The starting design was a 121-residue nanobody (VHH), modelled against the strands, loops and helices of a bacterial DUF6957 domain-containing protein. All structures and outcomes described here came from computation, not from measurement.

Target sequence: MKTNVEDWQIVSVLDNGAIVGEVLWGICVDDSTRRFIKGDYIRTSRIVKSHNQLIETVSGNIYRLLGEGVKSHISITDIGLLRQGFSPQEIKYLNSTGINKQH

Starting nanobody: EVQLVESGGGLVQPGGSLRLSCAASGFTLSGYSSSWVRQAPGKGLEWIGRINKYGNINYNPSLKSLVTISRDNSKNTLYLQMNSLRAEDTATYYCATFEFPKNYKIILDYWGQGTTVTVSS

Here is the predicted structure of the unmutated complex.
Amino acid sequence: MKTNVEDWQIVSVLDNGAIVGEVLWGICVDDSTRRFIKGDYIRTSRIVKSHNQLIETVSGNIYRLLGEGVKSHISITDIGLLRQGFSPQEIKYLNSTGINKQH
Amino acid sequence: EVQLVESGGGLVQPGGSLRLSCAASGFTLSGYSSSWVRQAPGKGLEWIGRINKYGNINYNPSLKSLVTISRDNSKNTLYLQMNSLRAEDTATYYCATFEFPKNYKIILDYWGQGTTVTVSS
């Protein structure tokens, strides 16, 4: 069983400049696992296996990548924002504008 | 010129309702994914939800019963309806849109300047 994903990103999580893991982020197109509907954003656990546009994560779930995608990066300190639903691009924008600063 | 402008913030009593608007100009919202985000004073950022180009909406589970996101394509405007407002909903509310380019590269992030909601008796 697998989830088909488009507009996908392979997100590297950095800790002091070193990659400590990668996760999949993208839009669900079709999901035979019945966990998602078309248009839902997919935010996975850590990727453990990648072969021929198939992604397996530590949870054992399988994702099929449709079309092309991008690679992106976030700091480990921002992983909570990604899990909340922010895109990697939203996170970078917020960090660069100082909106993430304490009031 | 591309702009997002939030409006509809203000002072509201606990238990009240408020609808925020995000008017887009220079591009067509229905071709993109758009999000509502908020930041309470002294707190971190909180994602509220996203509506994508297919019209499907994904909410922060902790807010799902309190908020509704919608888009009016004829007005090129994104909405956030908030109900049963509480003091902890006091925040600056932002809308953001990003373009997924035709070659699958992310080119543009557009953000509004925010609109402030204060929930106080």

Numbering runs sequentially along each chain and follows no antibody scheme. Binder framework residues V37, L45, W47 and W111 covered a largely hydrophobic target patch around F86, Y93 and L94. In the binder's CDR2, R50 formed a salt bridge with target E90, and K53 paired with target E6 and D7. CDR3 rested against target D7 and E68. Each variant was built from and compared with the best design so far, called the reference.

The first variant combined S33M, N52H and F98W. S33 and N52 had hydrogen-bonded to target Y41 and the G39 backbone, respectively, while F98 grazed target W25 and S87. Following these mutations, the binder was predicted to bind less tightly. No reliable pose emerged, but the larger side chains may have disrupted both hydrogen bonds.

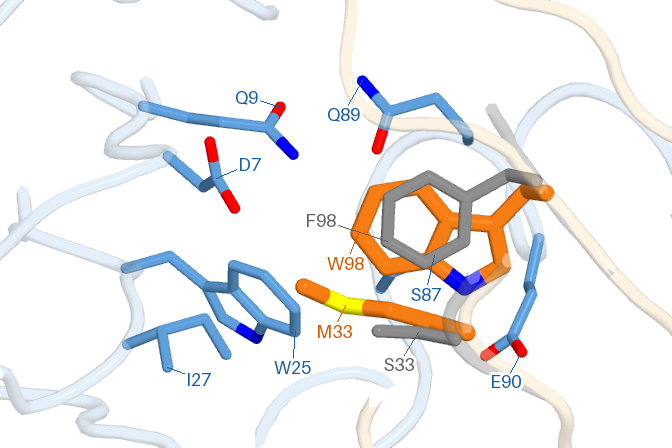
F98W and S33M are shown near target W25, I27 and S87, with old side chains gray, new ones orange and target residues blue. Only one of the repeated predictions is pictured each time, with dashes for its possible hydrogen bonds; only those that persist from model to model count as bonds in the text.

K105W and D109L changed a lysine with no steady contact and an aspartate that brushed target Q89. Next to the reference, this variant was predicted to bind about equally well, and it was not kept. W105 found no lasting partner, and L109 lay against target E90 and Y93 without evident net benefit.

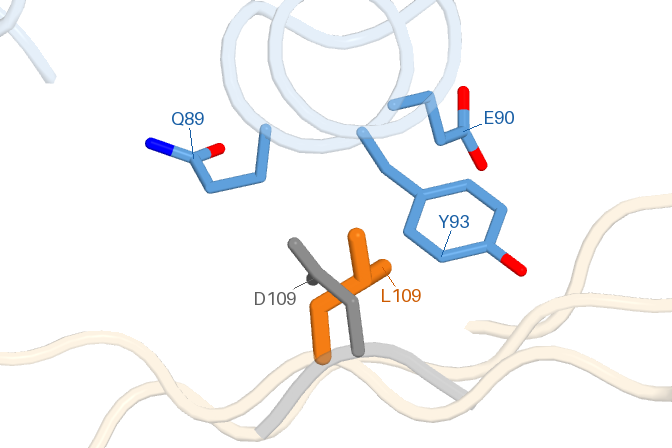
D109L is shown beside target Q89, E90 and Y93.

R50F and K53N replaced the partners of target E90 and of target E6 and D7, respectively. R50 had also touched target W25, Y41 and the G85 backbone. Judged against the reference, the pair diminished predicted binding. The variant could not be placed confidently, plausibly because neutral side chains cannot form those salt bridges.

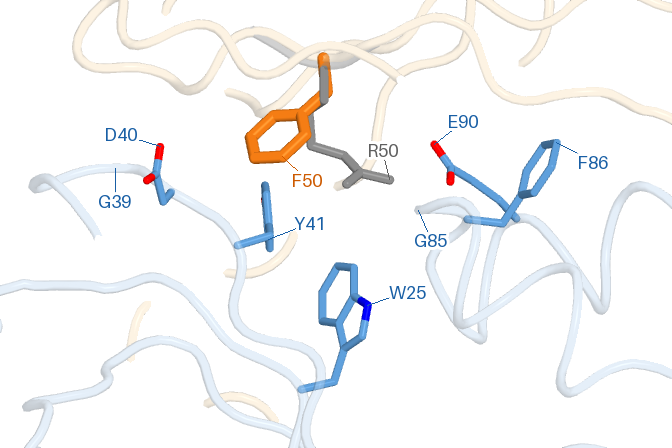
R50F, laid onto the earlier design's pose, is shown near target W25, Y41 and E90.

S35K and K53G altered a serine hydrogen-bonded to target E90 and the lysine paired with target E6 and D7. This set underperformed the reference in predicted binding. Its pose was uncertain; lost salt bridges or crowding at binder position 35 could have been responsible.

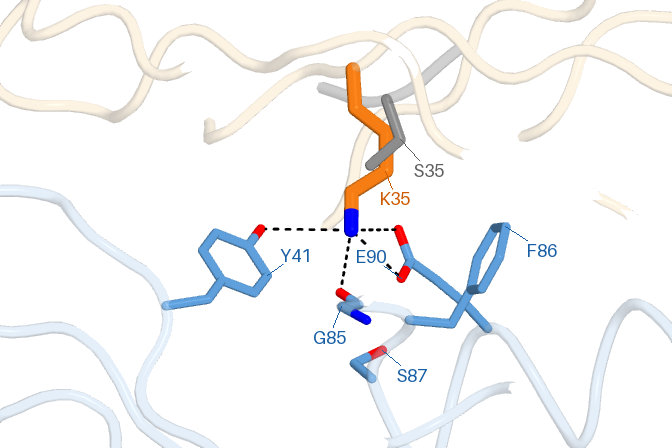
S35K is shown among target Y41, F86 and E90.

F98Q and D109F changed CDR3 residues with only marginal contacts, F98 to target W25 and S87, and D109 to target Q89. In silico, affinity improved, and this variant became the reference. Q98 hydrogen-bonded to target S87 and Q89, F109 packed against target Q89, E90 and Y93, and binder N58 gained a hydrogen bond to target D40. An amide probably suited the polar site and a ring the helix surface, although neither mutation was tested alone.

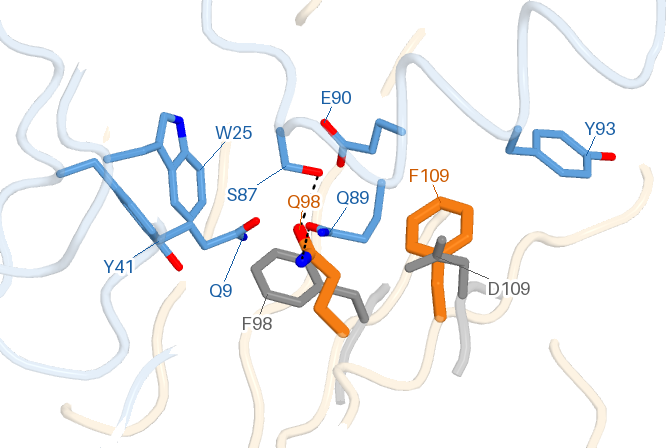
F98Q and D109F are shown with target S87, Q89, E90 and Y93.

R50H and F109W replaced the arginine spanning target W25, Y41, G85 and E90 and the ring lying on target Q89, E90 and Y93. With these mutations, the binder was expected to bind less tightly. W109 kept the same partners, while H50 hydrogen-bonded to target Y41 and E90 but lost the salt bridge and its other contacts. The pose shifted, and the framework lost contacts with target F86 and I99, suggesting that arginine's reach and charge had helped seat the binder.

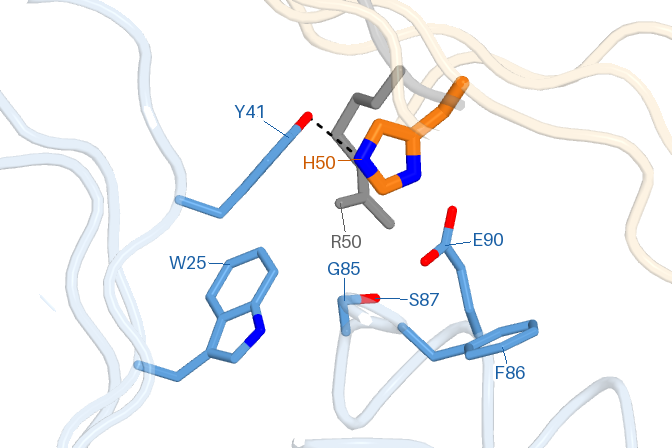
R50H is shown near target W25, Y41, G85 and E90.

N52K, Q98N and F109Y altered residues contacting target G39 and Y41, S87 and Q89, and the helix around Y93, respectively. Against the reference, this variant was predicted to bind far worse. It had no dependable pose, though lysine may have fitted poorly and the shorter asparagine may have missed glutamine's partners.

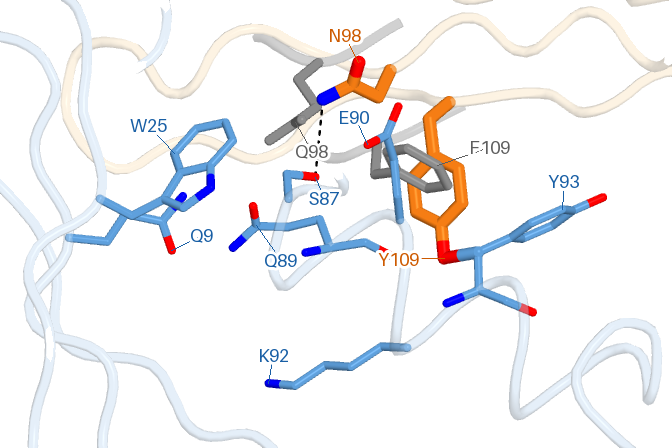
F109Y and Q98N are shown with target S87, Q89 and Y93.

Y54F was paired with I107L. Y54 had hydrogen-bonded to target E6 and touched K38, while I107 lay against target Q9, V70 and Q89. The pair conferred weaker predicted binding than the reference. F54 packed against target E6, I27 and K38 without the hydrogen bond, and L107 lost contact with target Q9. Either loss could have contributed.

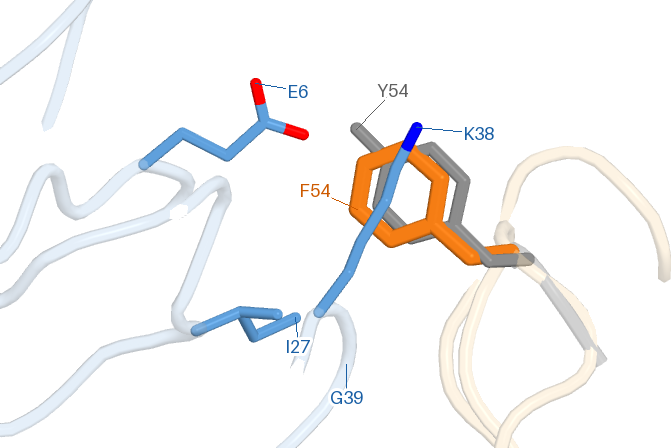
Y54F is shown beside target E6, I27 and K38.

S33R, N52F and F100D replaced the hydrogen-bond partners of target Y41 and G39 and a ring resting on target D7. This set fell far below the reference in predicted binding. No trustworthy pose was obtained. Bulk at two small polar positions and repulsion between binder D100 and target D7 were plausible causes.

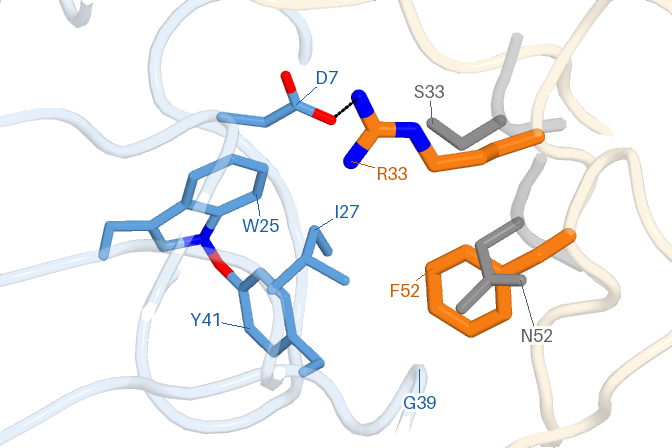
N52F and S33R are shown near target I27, G39 and Y41.

Y54D, Q98F and F100I changed residues contacting target E6 and K38, S87 and Q89, and D7, respectively. Computed affinity declined relative to the reference. The pose was unresolved, but D54 may have repelled target E6, and phenylalanine could not have supplied the hydrogen bonds of Q98.

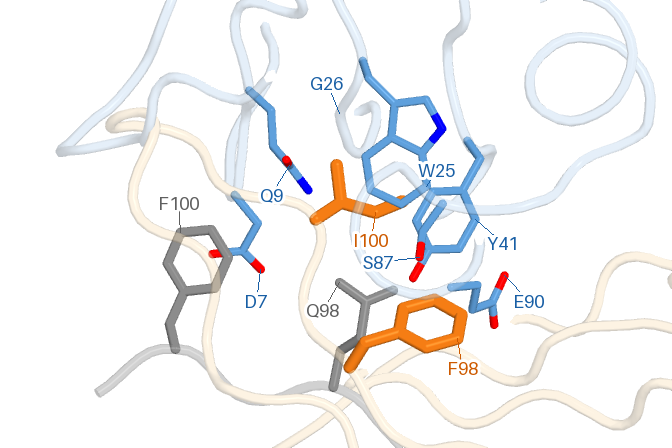
F100I and Q98F, laid onto the earlier design's pose, are shown near target D7, W25 and S87.

R50M and K53Y replaced the residues salt-bridged to target E90 and to target E6 and D7. After these mutations, the binder was predicted to hold the target less tightly. Again no pose was secure, consistent with this acidic surface favoring positive partners.

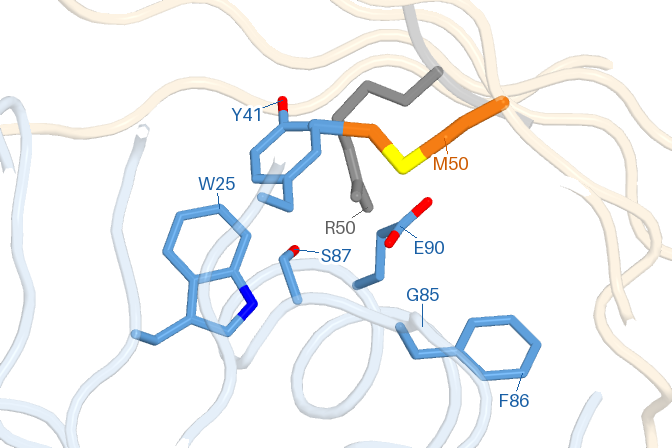
R50M is shown among target W25, Y41 and E90.

Y54F and Y104K changed one tyrosine contacting target E6 and K38 and another resting on target E68. Beside the reference, this variant was modelled to bind about as well, and it was not kept. F54 touched target I27 and K38, and K104 had no steady partner. The Y54 hydroxyl thus seemed dispensable here, pointing tentatively to I107L in the earlier Y54F variant.

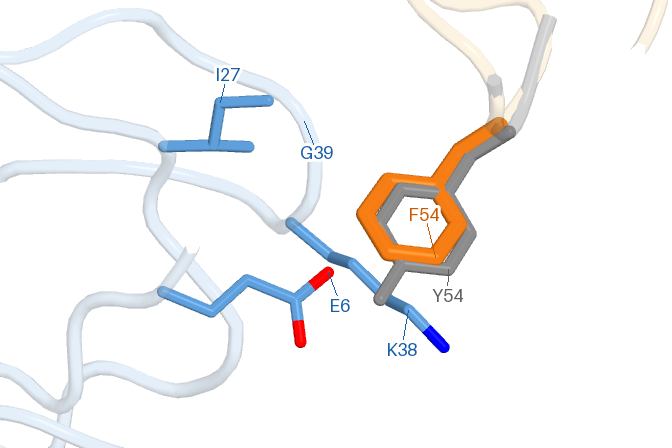
Y54F is shown with target E6, I27, K38 and G39.

K53R, E99K and F100I were introduced together. K53 had paired with target E6 and D7, E99 had no steady contact, and F100 touched target D7. Judged against the reference, the set greatly improved predicted binding, and all three mutations were carried forward. R53 kept both salt bridges, K99 remained unengaged, and I100 packed against target D7, E68, G69 and V70, although binder N58 lost its bond to target D40. The branched isoleucine probably fitted better, and the more positive charge may have complemented nearby target acids. If so, companion mutations had masked the benefit of F100I earlier.

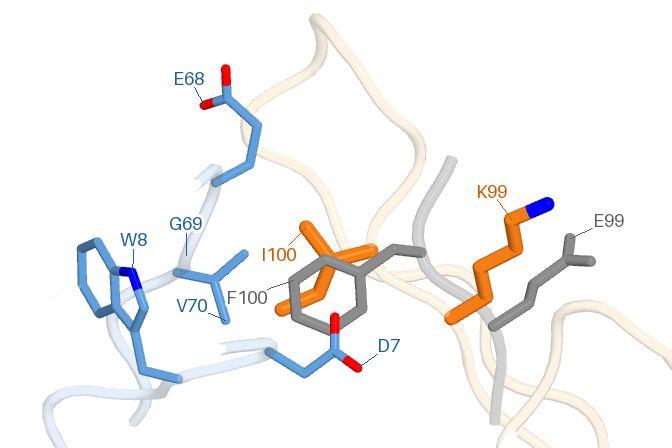
F100I and E99K are shown near target D7, E68, G69 and V70.

S35T and I100F altered the serine bonded to target E90 and the isoleucine against target D7, E68, G69 and V70. The pair underperformed the new reference in predicted binding. T35 kept the hydrogen bond, whereas F100 touched only target D7 and Q9, making lost packing the likelier cause.

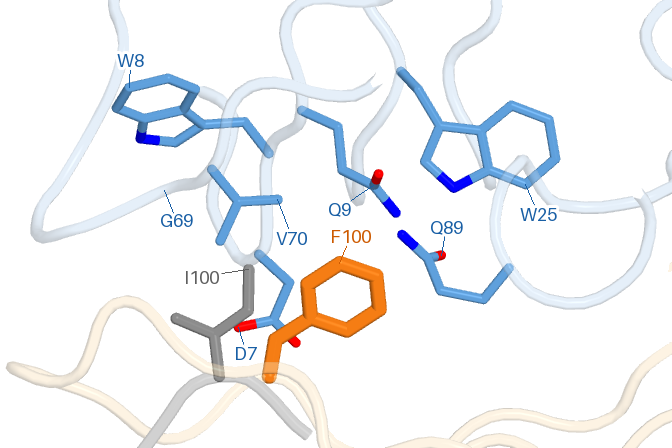
I100F is shown beside target D7, Q9, G69 and V70.

N58S, I106T and I107V followed. N58 had rested on target Y41, I106 skimmed target V70, and I107 packed against target V70 and Q89. In silico, affinity fell below that of the reference. S58 scarcely reached target Y41, while the other two positions kept their partners. Smaller side chains may have packed less fully.

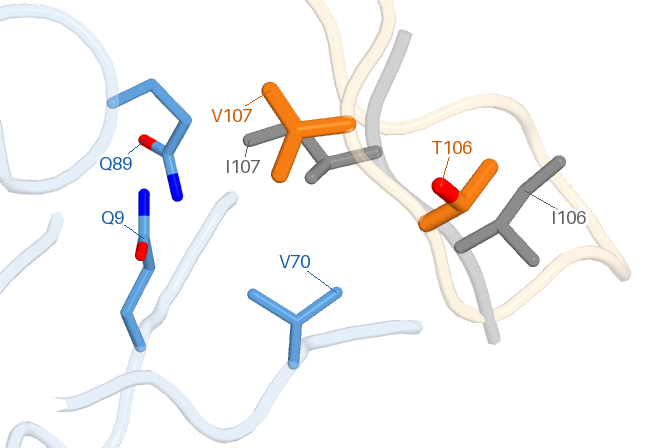
I107V and I106T are shown with target Q9, V70 and Q89.

Y54G and K105I replaced a tyrosine packed against and hydrogen-bonded to target E6, and a lysine that now formed a salt bridge with target E68. Following these mutations, weaker binding was predicted. G54 made no steady contact and I105 only grazed target E68 and V70, so either lost interaction could explain the decline.

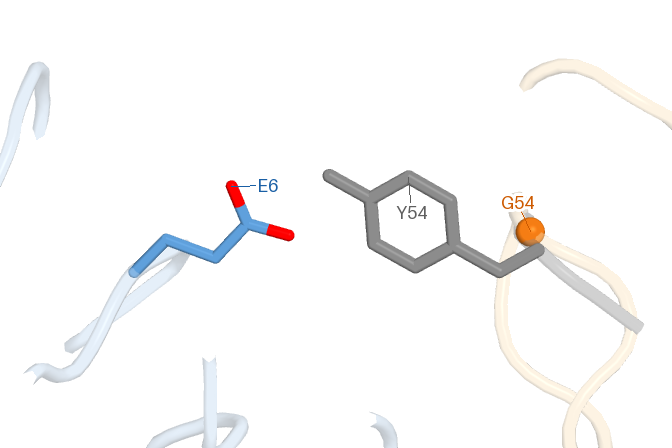
Y54G is shown beside target E6.

S33I, N103R and I107V changed the serine bonded to target Y41, an asparagine brushing target E68, and the isoleucine on target V70 and Q89. Next to the reference, this variant was predicted to bind worse. I33 traded the hydrogen bond for packing against target I27 and Y41, R103 found no stable partner, and V107 kept the same neighbors. The lost bond or the shorter valine may have been responsible.

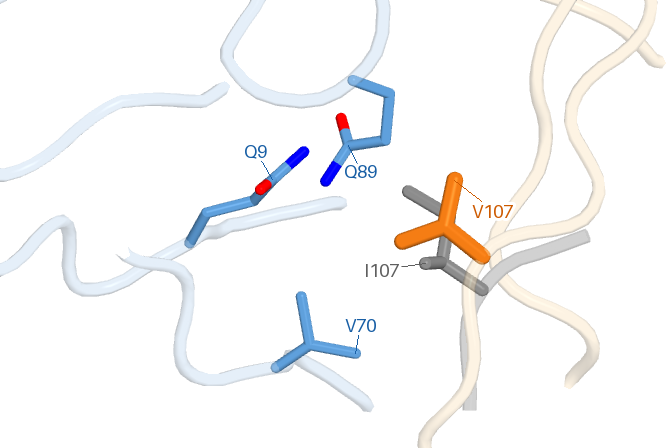
I107V is shown near target Q9, V70 and Q89.

N58S, I100F and I107V altered residues packed against target Y41, the patch formed by D7 and E68 to V70, and V70 and Q89, respectively. Relative to the reference, the set diminished predicted binding. S58 largely withdrew from target Y41, F100 exchanged target E68 and G69 for Q9, and V107 retained its contacts. A new backbone hydrogen bond from binder L45 to target Q84 apparently did not compensate.

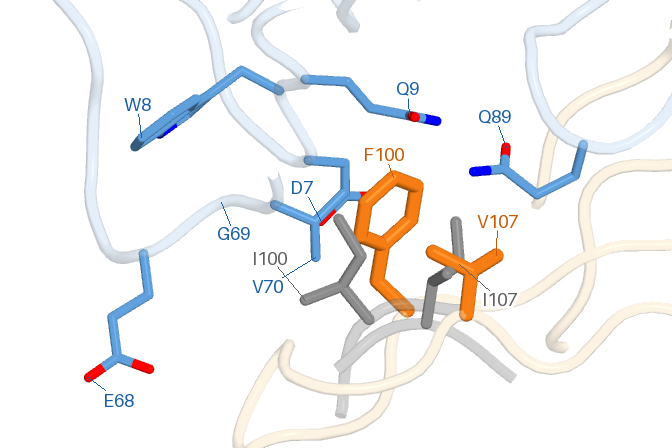
I100F and I107V are shown with target D7, Q9, E68, V70 and Q89.

The best design overall carried K53R, F98Q, E99K, F100I and D109F. It was predicted to bind far better than the start, with moderate confidence in its modelled interface.

Final nanobody: EVQLVESGGGLVQPGGSLRLSCAASGFTLSGYSSSWVRQAPGKGLEWIGRINRYGNINYNPSLKSLVTISRDNSKNTLYLQMNSLRAEDTATYYCATQKIPKNYKIILFYWGQGTTVTVSS

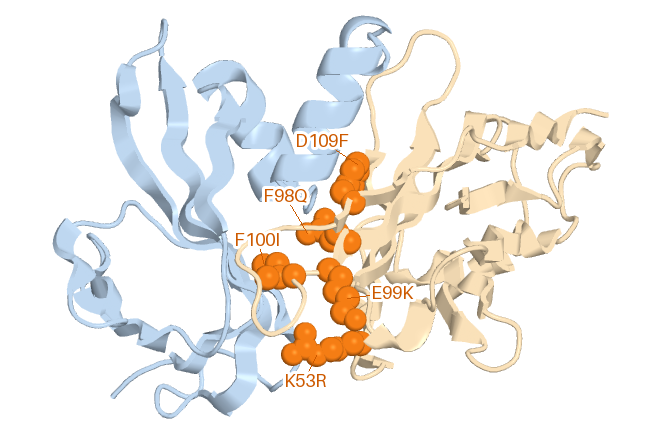
The final complex is shown with the target pale blue, the binder pale orange and side chains differing from the start as orange spheres.

For this target, the predictions favored a binder with its hydrophobic framework over target F86, Y93 and L94, and with positive side chains facing the target's acids: R50 at E90, R53 at E6 and D7, and K105 at E68. In CDR3, they favored glutamine at 98 for target S87 and Q89, isoleucines at 100 and 107 around target V70, and phenylalanine at 109 against target Y93. Elsewhere in the binder, they favored small polar residues at 33, 35 and 52, an aromatic ring at 54 and asparagine at 58.

Because mutations always came in groups, these preferences remained inferences. The predictions argued against neutralizing binder positions 50 or 53, enlarging 33, 35 or 52, shortening 58 or 107, and placing acids at 54 or 100, beside target E6 and D7.